A phenylalanine on a target helix marked one end of the binding site, which ran from there across asparagine-bearing loop and strand segments to a group of acidic side chains. The target was a putative FdxN element excision controlling factor protein from Cyanobacteriota, and the binder was a 79-residue minibinder with two helices. All structures and binding effects were computed with a model, not measured.

Target sequence: MAELKDYRCLVEDLLRELHGYDHSSHSDVESQLVFDAEHNHYLLIDVGWEQKQFVYGTIVHIDIKDNKVWIQRNNTEINLAERLVEQGIPKQNIVLGLHSPFMRKASGYAVG

Starting binder sequence: NREDRSPAEQAEEDERSKMRRLKRTRKGLKQYLGLYKKLGAGLDPGTAPEDRAELQSVIAQVAYDIVQVIKAEIAVAAR

The predicted pose of the binder on its target:
Amino acid sequence: MAELKDYRCLVEDLLRELHGYDHSSHSDVESQLVFDAEHNHYLLIDVGWEQKQFVYGTIVHIDIKDNKVWIQRNNTEINLAERLVEQGIPKQNIVLGLHSPFMRKASGYAVG
Amino acid sequence: NREDRSPAEQAEEDERSKMRRLKRTRKGLKQYLGLYKKLGAGLDPGTAPEDRAELQSVIAQVAYDIVQVIKAEIAVAAR
């Protein structure tokens, strides 16, 4: 669908912007973009070794499913849902997947 | 040129990287804490007690997580 393809482009562009903010490190920990467009999973992750400690974690996880954008994880200071609304995605097509149905509804986004 | 770093220089770079990630996490948690507190202030008076309790529990957990991240930042800085 044209709308789903537009959502994909918006999500990918947002994650590329966030990736650019974290790329200045001289660390062996790498920020990676992981785009699975076939199943609509879009992630920004940290991975690598630092002082004998393996670092692995998801910074952002966004899915596109049921014709809506699901924010599953946000470990950044950016309000991702507001950014997507500013870019043209209706609030009723955004789900705060990390929140309960009560908190999703109270925040003014879609429940599911 | 990173391979030319001494062990001490590499440890300093690793500490800076860890500090940057901790600060990002703290700033993200503080953003959510602010959003949740605003959400609580705007709840309809008829909101069910269990829903109010859920929100208060989430706020308490985020506040606790912020404290843990600050403790980790202090530990890195003490090195």

In the starting complex, the binder's first helix supplied most of the interface. Its Arg21 and Arg24 paired with target Glu50 and Asp46, respectively, while binder Leu43, Thr47 and Asp51 gathered around the target's phenylalanine, Phe102. Each design was built from and compared with the parent sequence, meaning the best sequence at that point.

Following G28A, the predicted affinity of the binder for the target decreased sharply from that of the parent sequence. Binder Gly28, in the first helix, had grazed target loop residues Thr76 and Glu77, and the alanine variant could not be placed reliably. Crowding by the added methyl group was possible in this sequence, but there were no contacts to confirm it. The substitution was dropped.

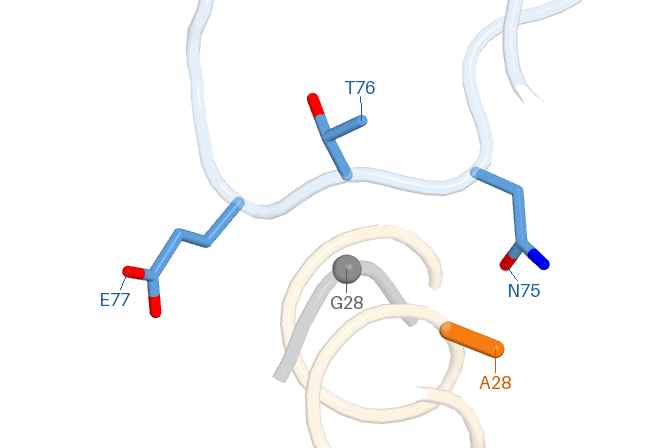
G28A is overlaid on the parent pose near target Asn75, Thr76 and Glu77, with the old side chain gray, the new one orange and target residues blue. In every panel, a dashed line is a polar contact in that particular model; the description keeps to bonds found in a majority of the models.

With R79Q, the modelled affinity stayed about where it was. The binder's C-terminal arginine had no consistent partner, and glutamine only brushed target Gln51, so removing the charge apparently cost little. The parent sequence was kept.

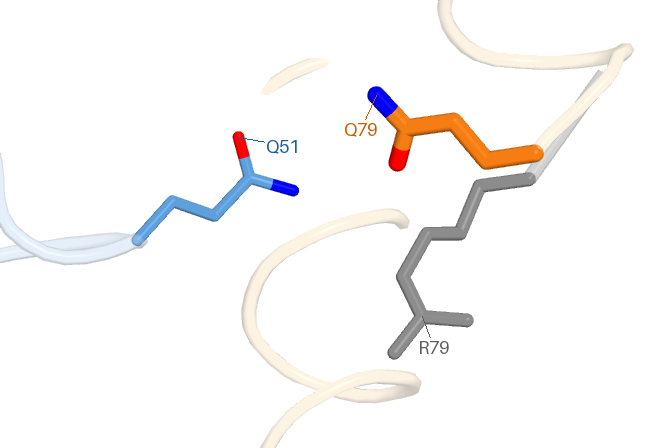
R79Q is shown with target Gln51.

Relative to the parent sequence, E15R was predicted to bind about the same. Binder Glu15, in the first helix, made marginal contact with target Gln51, and arginine found no lasting contact. The charge reversal seemed too peripheral to matter here and was not adopted.

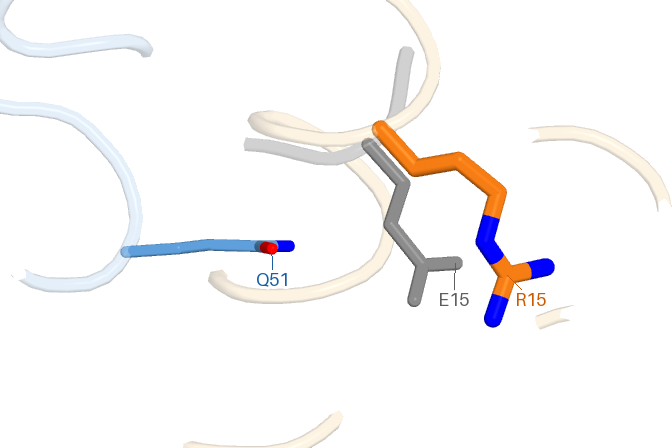
E15R is shown with target Gln51.

Computed affinity increased following E13V. Glu13 in the binder's first helix had only skimmed target His26, whereas valine packed against it, and binder Arg2 gained a salt bridge to target Asp28. A compact nonpolar side chain probably suited the histidine ring, and shedding a negative charge near an acidic loop may also have helped. This design became the parent sequence.

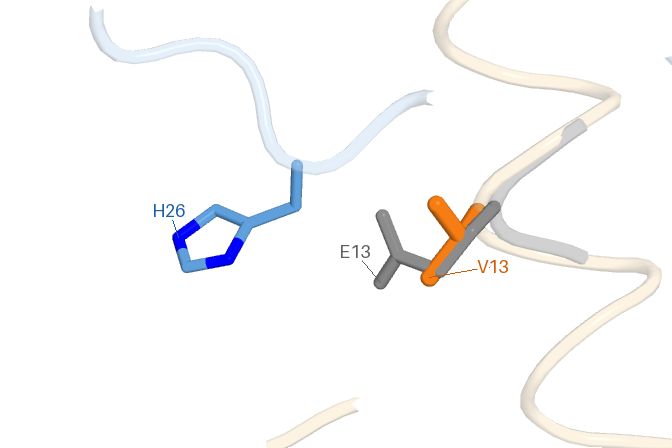
E13V is shown with target His26.

With R24G, the expected affinity fell steeply. From the first helix, binder Arg24 had formed salt bridges with target Asp22 and Asp46 and rested against Ile59. The glycine variant yielded no dependable complex, plausibly because it gave up both charge pairing and packing while making the helix more flexible. Arginine was retained.

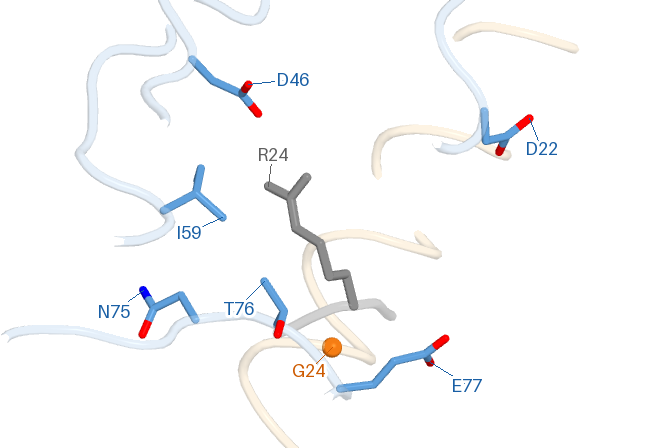
R24G is shown with target Asp22, Asp46, Ile59 and the Asn75 to Glu77 loop.

Relative to the parent sequence, Q31M was predicted to bind far better. Binder Gln31, in the first helix, had hydrogen-bonded to the backbone of target Glu77 and lain against Asn79. Methionine lost the hydrogen bond but kept the packing, and a salt bridge appeared between binder Arg5 and target Asp28. A flexible nonpolar chain may have covered this loop at a lower desolvation cost than the amide, although the contacts did not fully explain so large a gain. Q31M was carried forward with E13V.

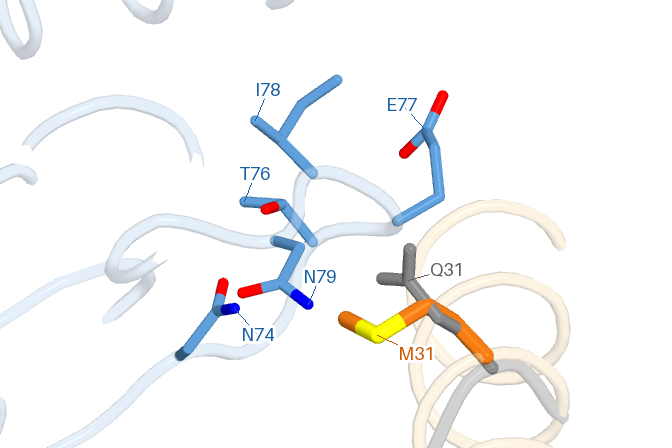
Q31M is shown with target Asn74, Thr76, Glu77, Ile78 and Asn79.

Following G28Q, Y36F and D51I together, predicted affinity decreased greatly. In the parent sequence, binder Gly28 lay beside target Thr76 and Glu77, binder Tyr36 hydrogen-bonded to target His99 and packed against it and Met103, and binder Asp51 leaned on target Phe102. No reliable arrangement emerged for the variant, so the loss could not be assigned to one substitution. All three were discarded.

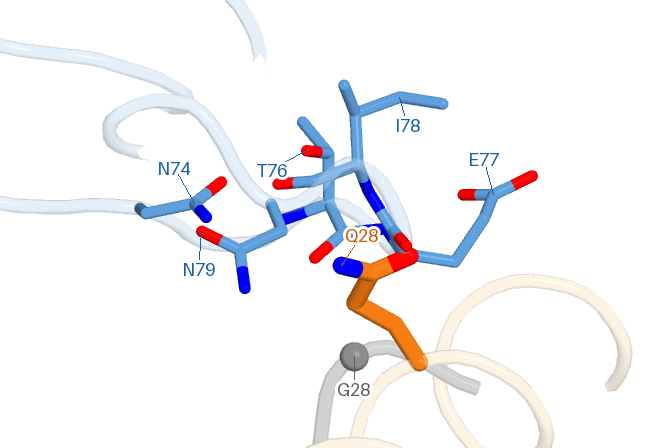
G28Q is overlaid on the parent pose near target Asn74 and Thr76 through Asn79.

With E15R, now in the sequence carrying Val13 and Met31, computed affinity again stayed essentially level. The faint contact with target Gln51 disappeared. Target Asp28 lost its salt bridge to binder Arg5 and its hydrogen bond to binder Gln10, but was also relieved of the nearby negative charge of binder Asp14. These changes may have offset one another, and the parent sequence stood.

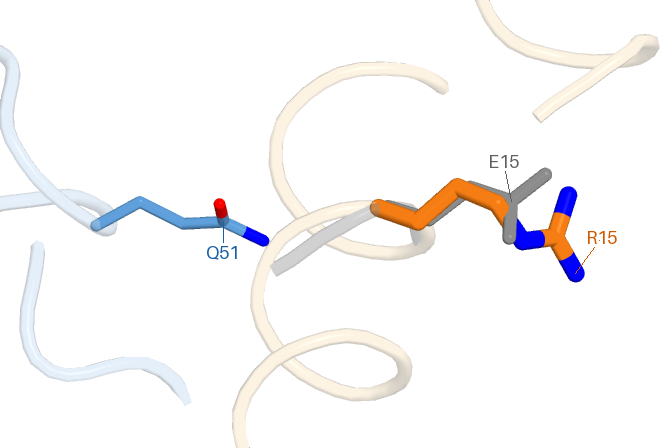
E15R is shown beside target Gln51.

Compared with the parent sequence, D51I alone was expected to bind much worse. Asp51, in the binder's second helix, had packed against target Phe102, while isoleucine made only glancing contact with Phe102 and Ala106. The branched side chain probably fitted the ring poorly despite being more hydrophobic. The Arg5 and Gln10 links from the binder to target Asp28 also vanished, but that had happened without penalty in the preceding design. Aspartate stayed.

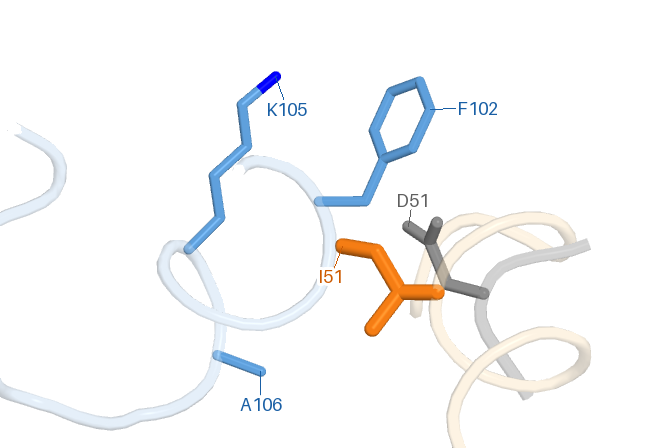
D51I is shown with target Phe102, Lys105 and Ala106.

Modelled affinity decreased following R21H, V58L and R79H. Binder Arg21 had formed a salt bridge with target Glu50 and packed against Val55; histidine instead hydrogen-bonded to Glu50 and met target Val29. In the second helix, Leu58 engaged target Met103 less than valine had, although binder Leu39 and Leu55 gained packing there. Binder His79 had no stable partner, and hydrogen bonds from binder Arg5 and Thr25 to target His26 and Asn75 were lost. The missing salt bridge was a plausible cause but was not isolated. The design was set aside.

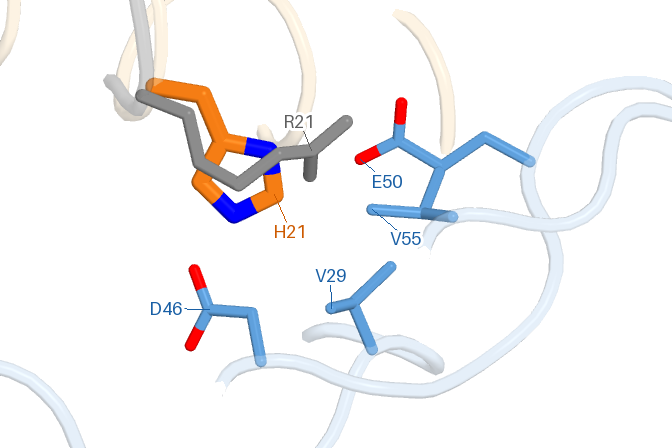
R21H is shown with target Val29, Asp46, Glu50 and Val55.

With G40L, predicted affinity held roughly steady. Neither residue at this position late in the binder's first helix made sustained contact with the target. Elsewhere, binder Arg5 and Leu55 gained packing against target His26 and Met103, while several interactions with target Asp28 dropped away, to no evident net effect. Glycine was kept.

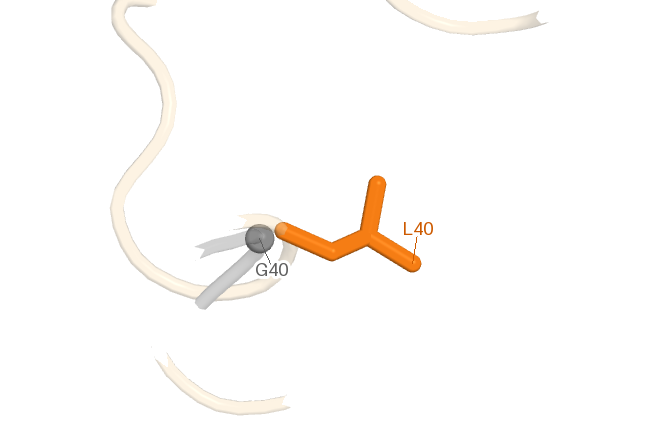
G40L is shown with no target residue close enough to draw.

Relative to the parent sequence, the design with K18R, G28A and L39M was predicted to bind far worse. Along the first helix, binder Lys18 had lightly touched target Glu50 and Gln51, binder Gly28 had bordered the target's Thr76 loop, and binder Leu39 had packed against target Ala106. The variant had no trustworthy pose from which to separate the three effects, and it was not carried forward.

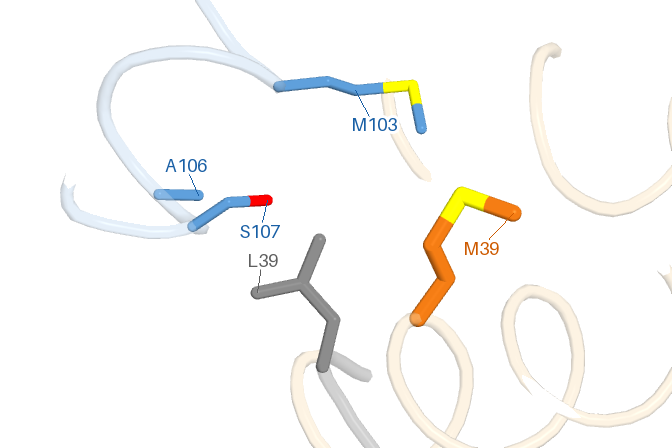
L39M is overlaid on the parent pose near target Met103, Ala106 and Ser107.

Expected affinity was maintained following K27H. Lysine and histidine at this position in the binder's first helix both just reached target Glu77. The lysine had formed no salt bridge with that acid, which probably explained why its charge was dispensable. The parent sequence was unchanged.

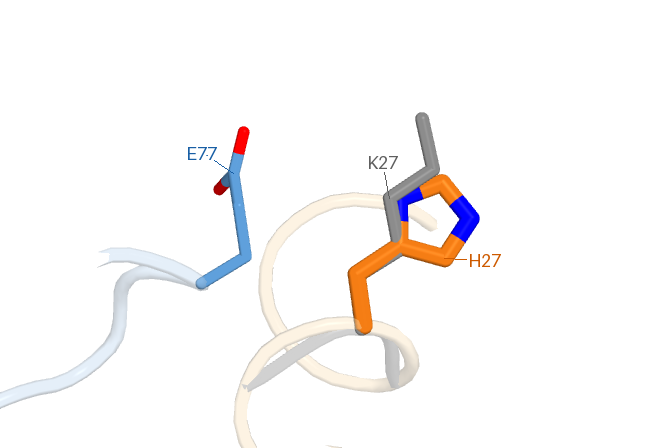
K27H is shown with target Glu77.

With V62T, computed affinity remained about where it was. The substitution exchanged a methyl group for a hydroxyl in the binder's second helix, where neither side chain engaged the target consistently. Valine was retained.

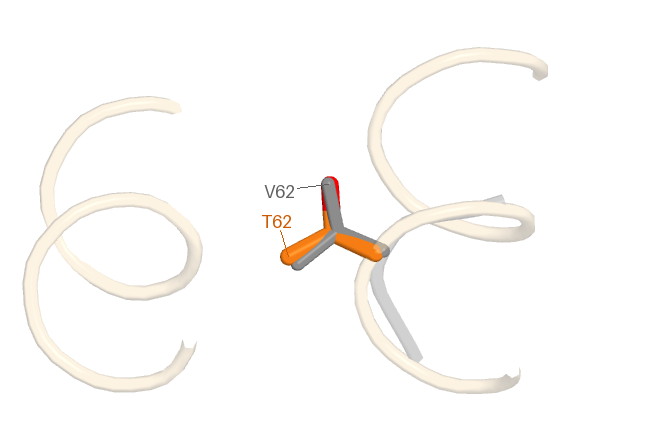
V62T is shown with no target residue within drawing range.

Against the parent sequence, D14A, E15I and L55P together were modelled as binding much worse, and no convincing complex formed. Binder Asp14 had packed against target Glu50 and Gln51 and hydrogen-bonded to the Gln51 backbone, despite lying near the like charges of target Asp28 and Glu50. Binder Glu15 had only grazed target Gln51, as binder Leu55 had target Phe102 and Met103. Losing the aspartate's contacts or disrupting the second helix with proline could each have contributed. None of the three was kept.

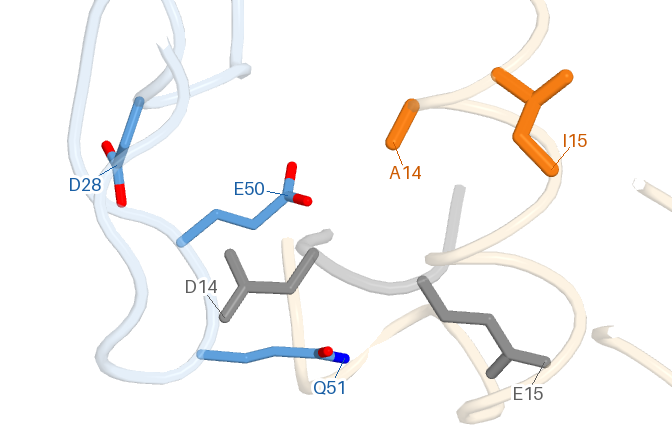
D14A and E15I are overlaid on the parent pose near target Asp28, Glu50 and Gln51.

Following G28H, predicted affinity decreased markedly. Where binder Gly28 had sat close to target Thr76 and Glu77, histidine left the complex without a well-defined pose. The ring was probably too bulky for the gap between helix and loop, a reading also consistent with the design containing G28Q. The parent sequence stood.

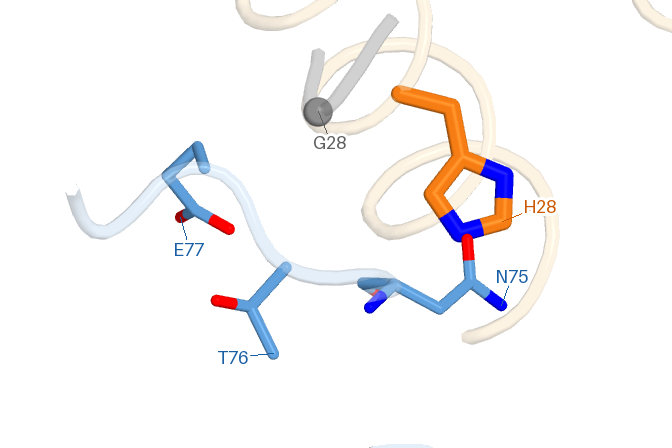
G28H is overlaid on the parent pose near target Asn75, Thr76 and Glu77.

With K18R, G28A and Y32H, modelled affinity fell a long way. Binder Lys18 and Gly28 had made only light contacts, but Tyr32, also in the first helix, had both hydrogen-bonded to and packed against target Asn74. The shorter histidine might not have reached that partner, though the variant could not be positioned with confidence and no substitution was isolated. The design was dropped.

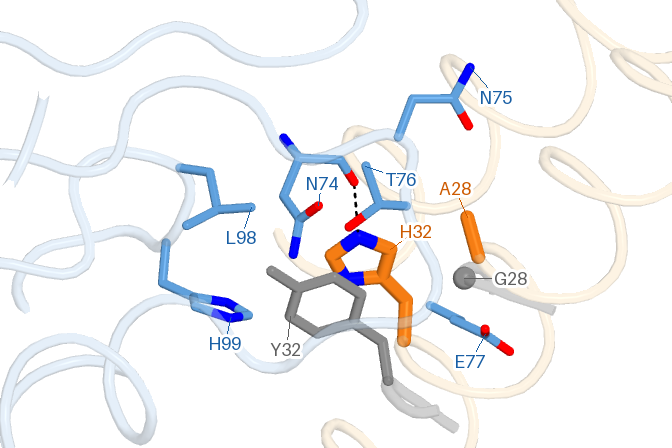
Y32H and G28A are shown with target Asn74 through Glu77, Leu98 and His99.

Relative to the parent sequence, the combination of E15R, G28A and R79Q was predicted to bind better. Binder Ala28 packed against target Asn75 and Thr76, where glycine had merely skirted the loop. Binder Gln79 turned a faint contact with target Gln51 into a hydrogen bond, binder Arg15 stayed at the fringe of that same residue, and binder Lys18 gained packing against target Glu50. Alanine could therefore fit at position 28, despite its poor result alone in the starting sequence and in both combinations containing K18R. Its effect apparently depended on the surrounding sequence, in a way the contacts did not explain. No single substitution could be credited, and all three entered the parent sequence.

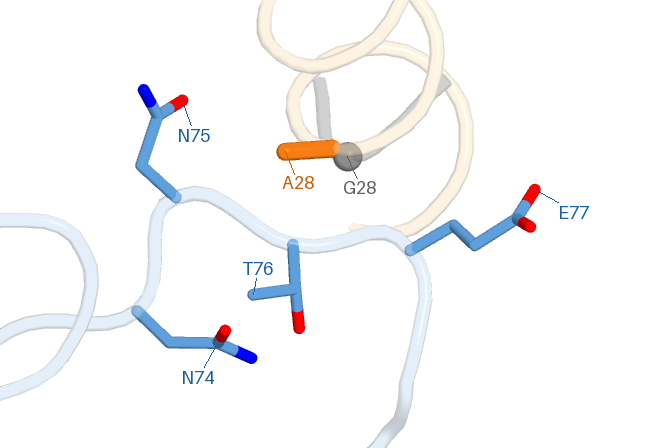
G28A is shown with target Asn74, Asn75, Thr76 and Glu77.

Computed affinity was maintained following Y36F. Both rings packed from the binder's first helix against target His99 and Met103. The tyrosine no longer hydrogen-bonded to His99 in this parent sequence, so its hydroxyl seemed to add little. Tyrosine was left in place.

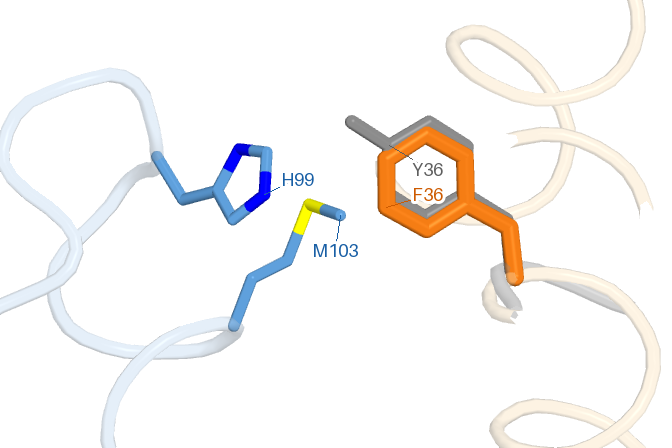
Y36F is shown with target His99 and Met103.

The best design overall carried E13V, E15R, G28A, Q31M and R79Q. It was predicted to bind far better than the starting sequence, with a confidently modelled interface.

Final binder sequence: NREDRSPAEQAEVDRRSKMRRLKRTRKALKMYLGLYKKLGAGLDPGTAPEDRAELQSVIAQVAYDIVQVIKAEIAVAAQ

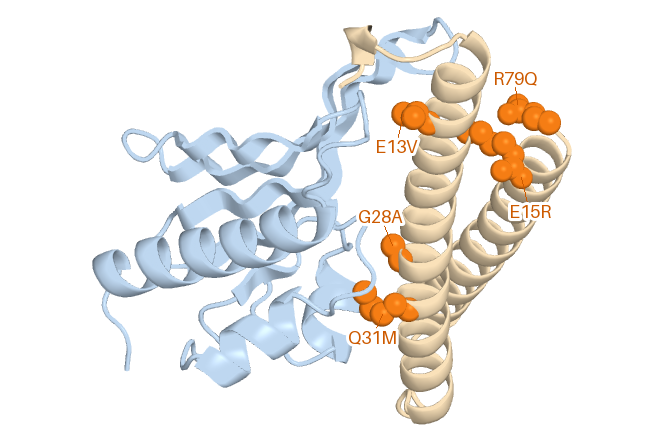
The whole final complex is shown with the target pale blue, the binder pale orange and the side chains that differ from the start as orange spheres.

Taken together, the predictions favored a binder helix that met the target's acids with arginines: Arg24 for target Asp22 and Asp46 and, on less direct evidence, Arg21 for target Glu50. They favored nonpolar packing at two positions, with binder Val13 against target His26 and binder Met31 against target Glu77 and Asn79. The best models also kept binder Tyr32 at target Asn74, and accepted either tyrosine or phenylalanine at binder position 36 against target His99 and Met103. Target Phe102 remained covered by binder Leu43, Thr47 and Asp51.

At binder position 28 the predictions favored a small residue, either glycine or, in a compatible sequence, alanine. Single substitutions at binder positions 15, 27, 40, 62 and 79 made little computed difference. The predictions argued against bulk at position 28, stripping the side chain from Arg24 and replacing Asp51 with isoleucine and, more tentatively, against histidine at positions 21 or 32 and proline within the second helix.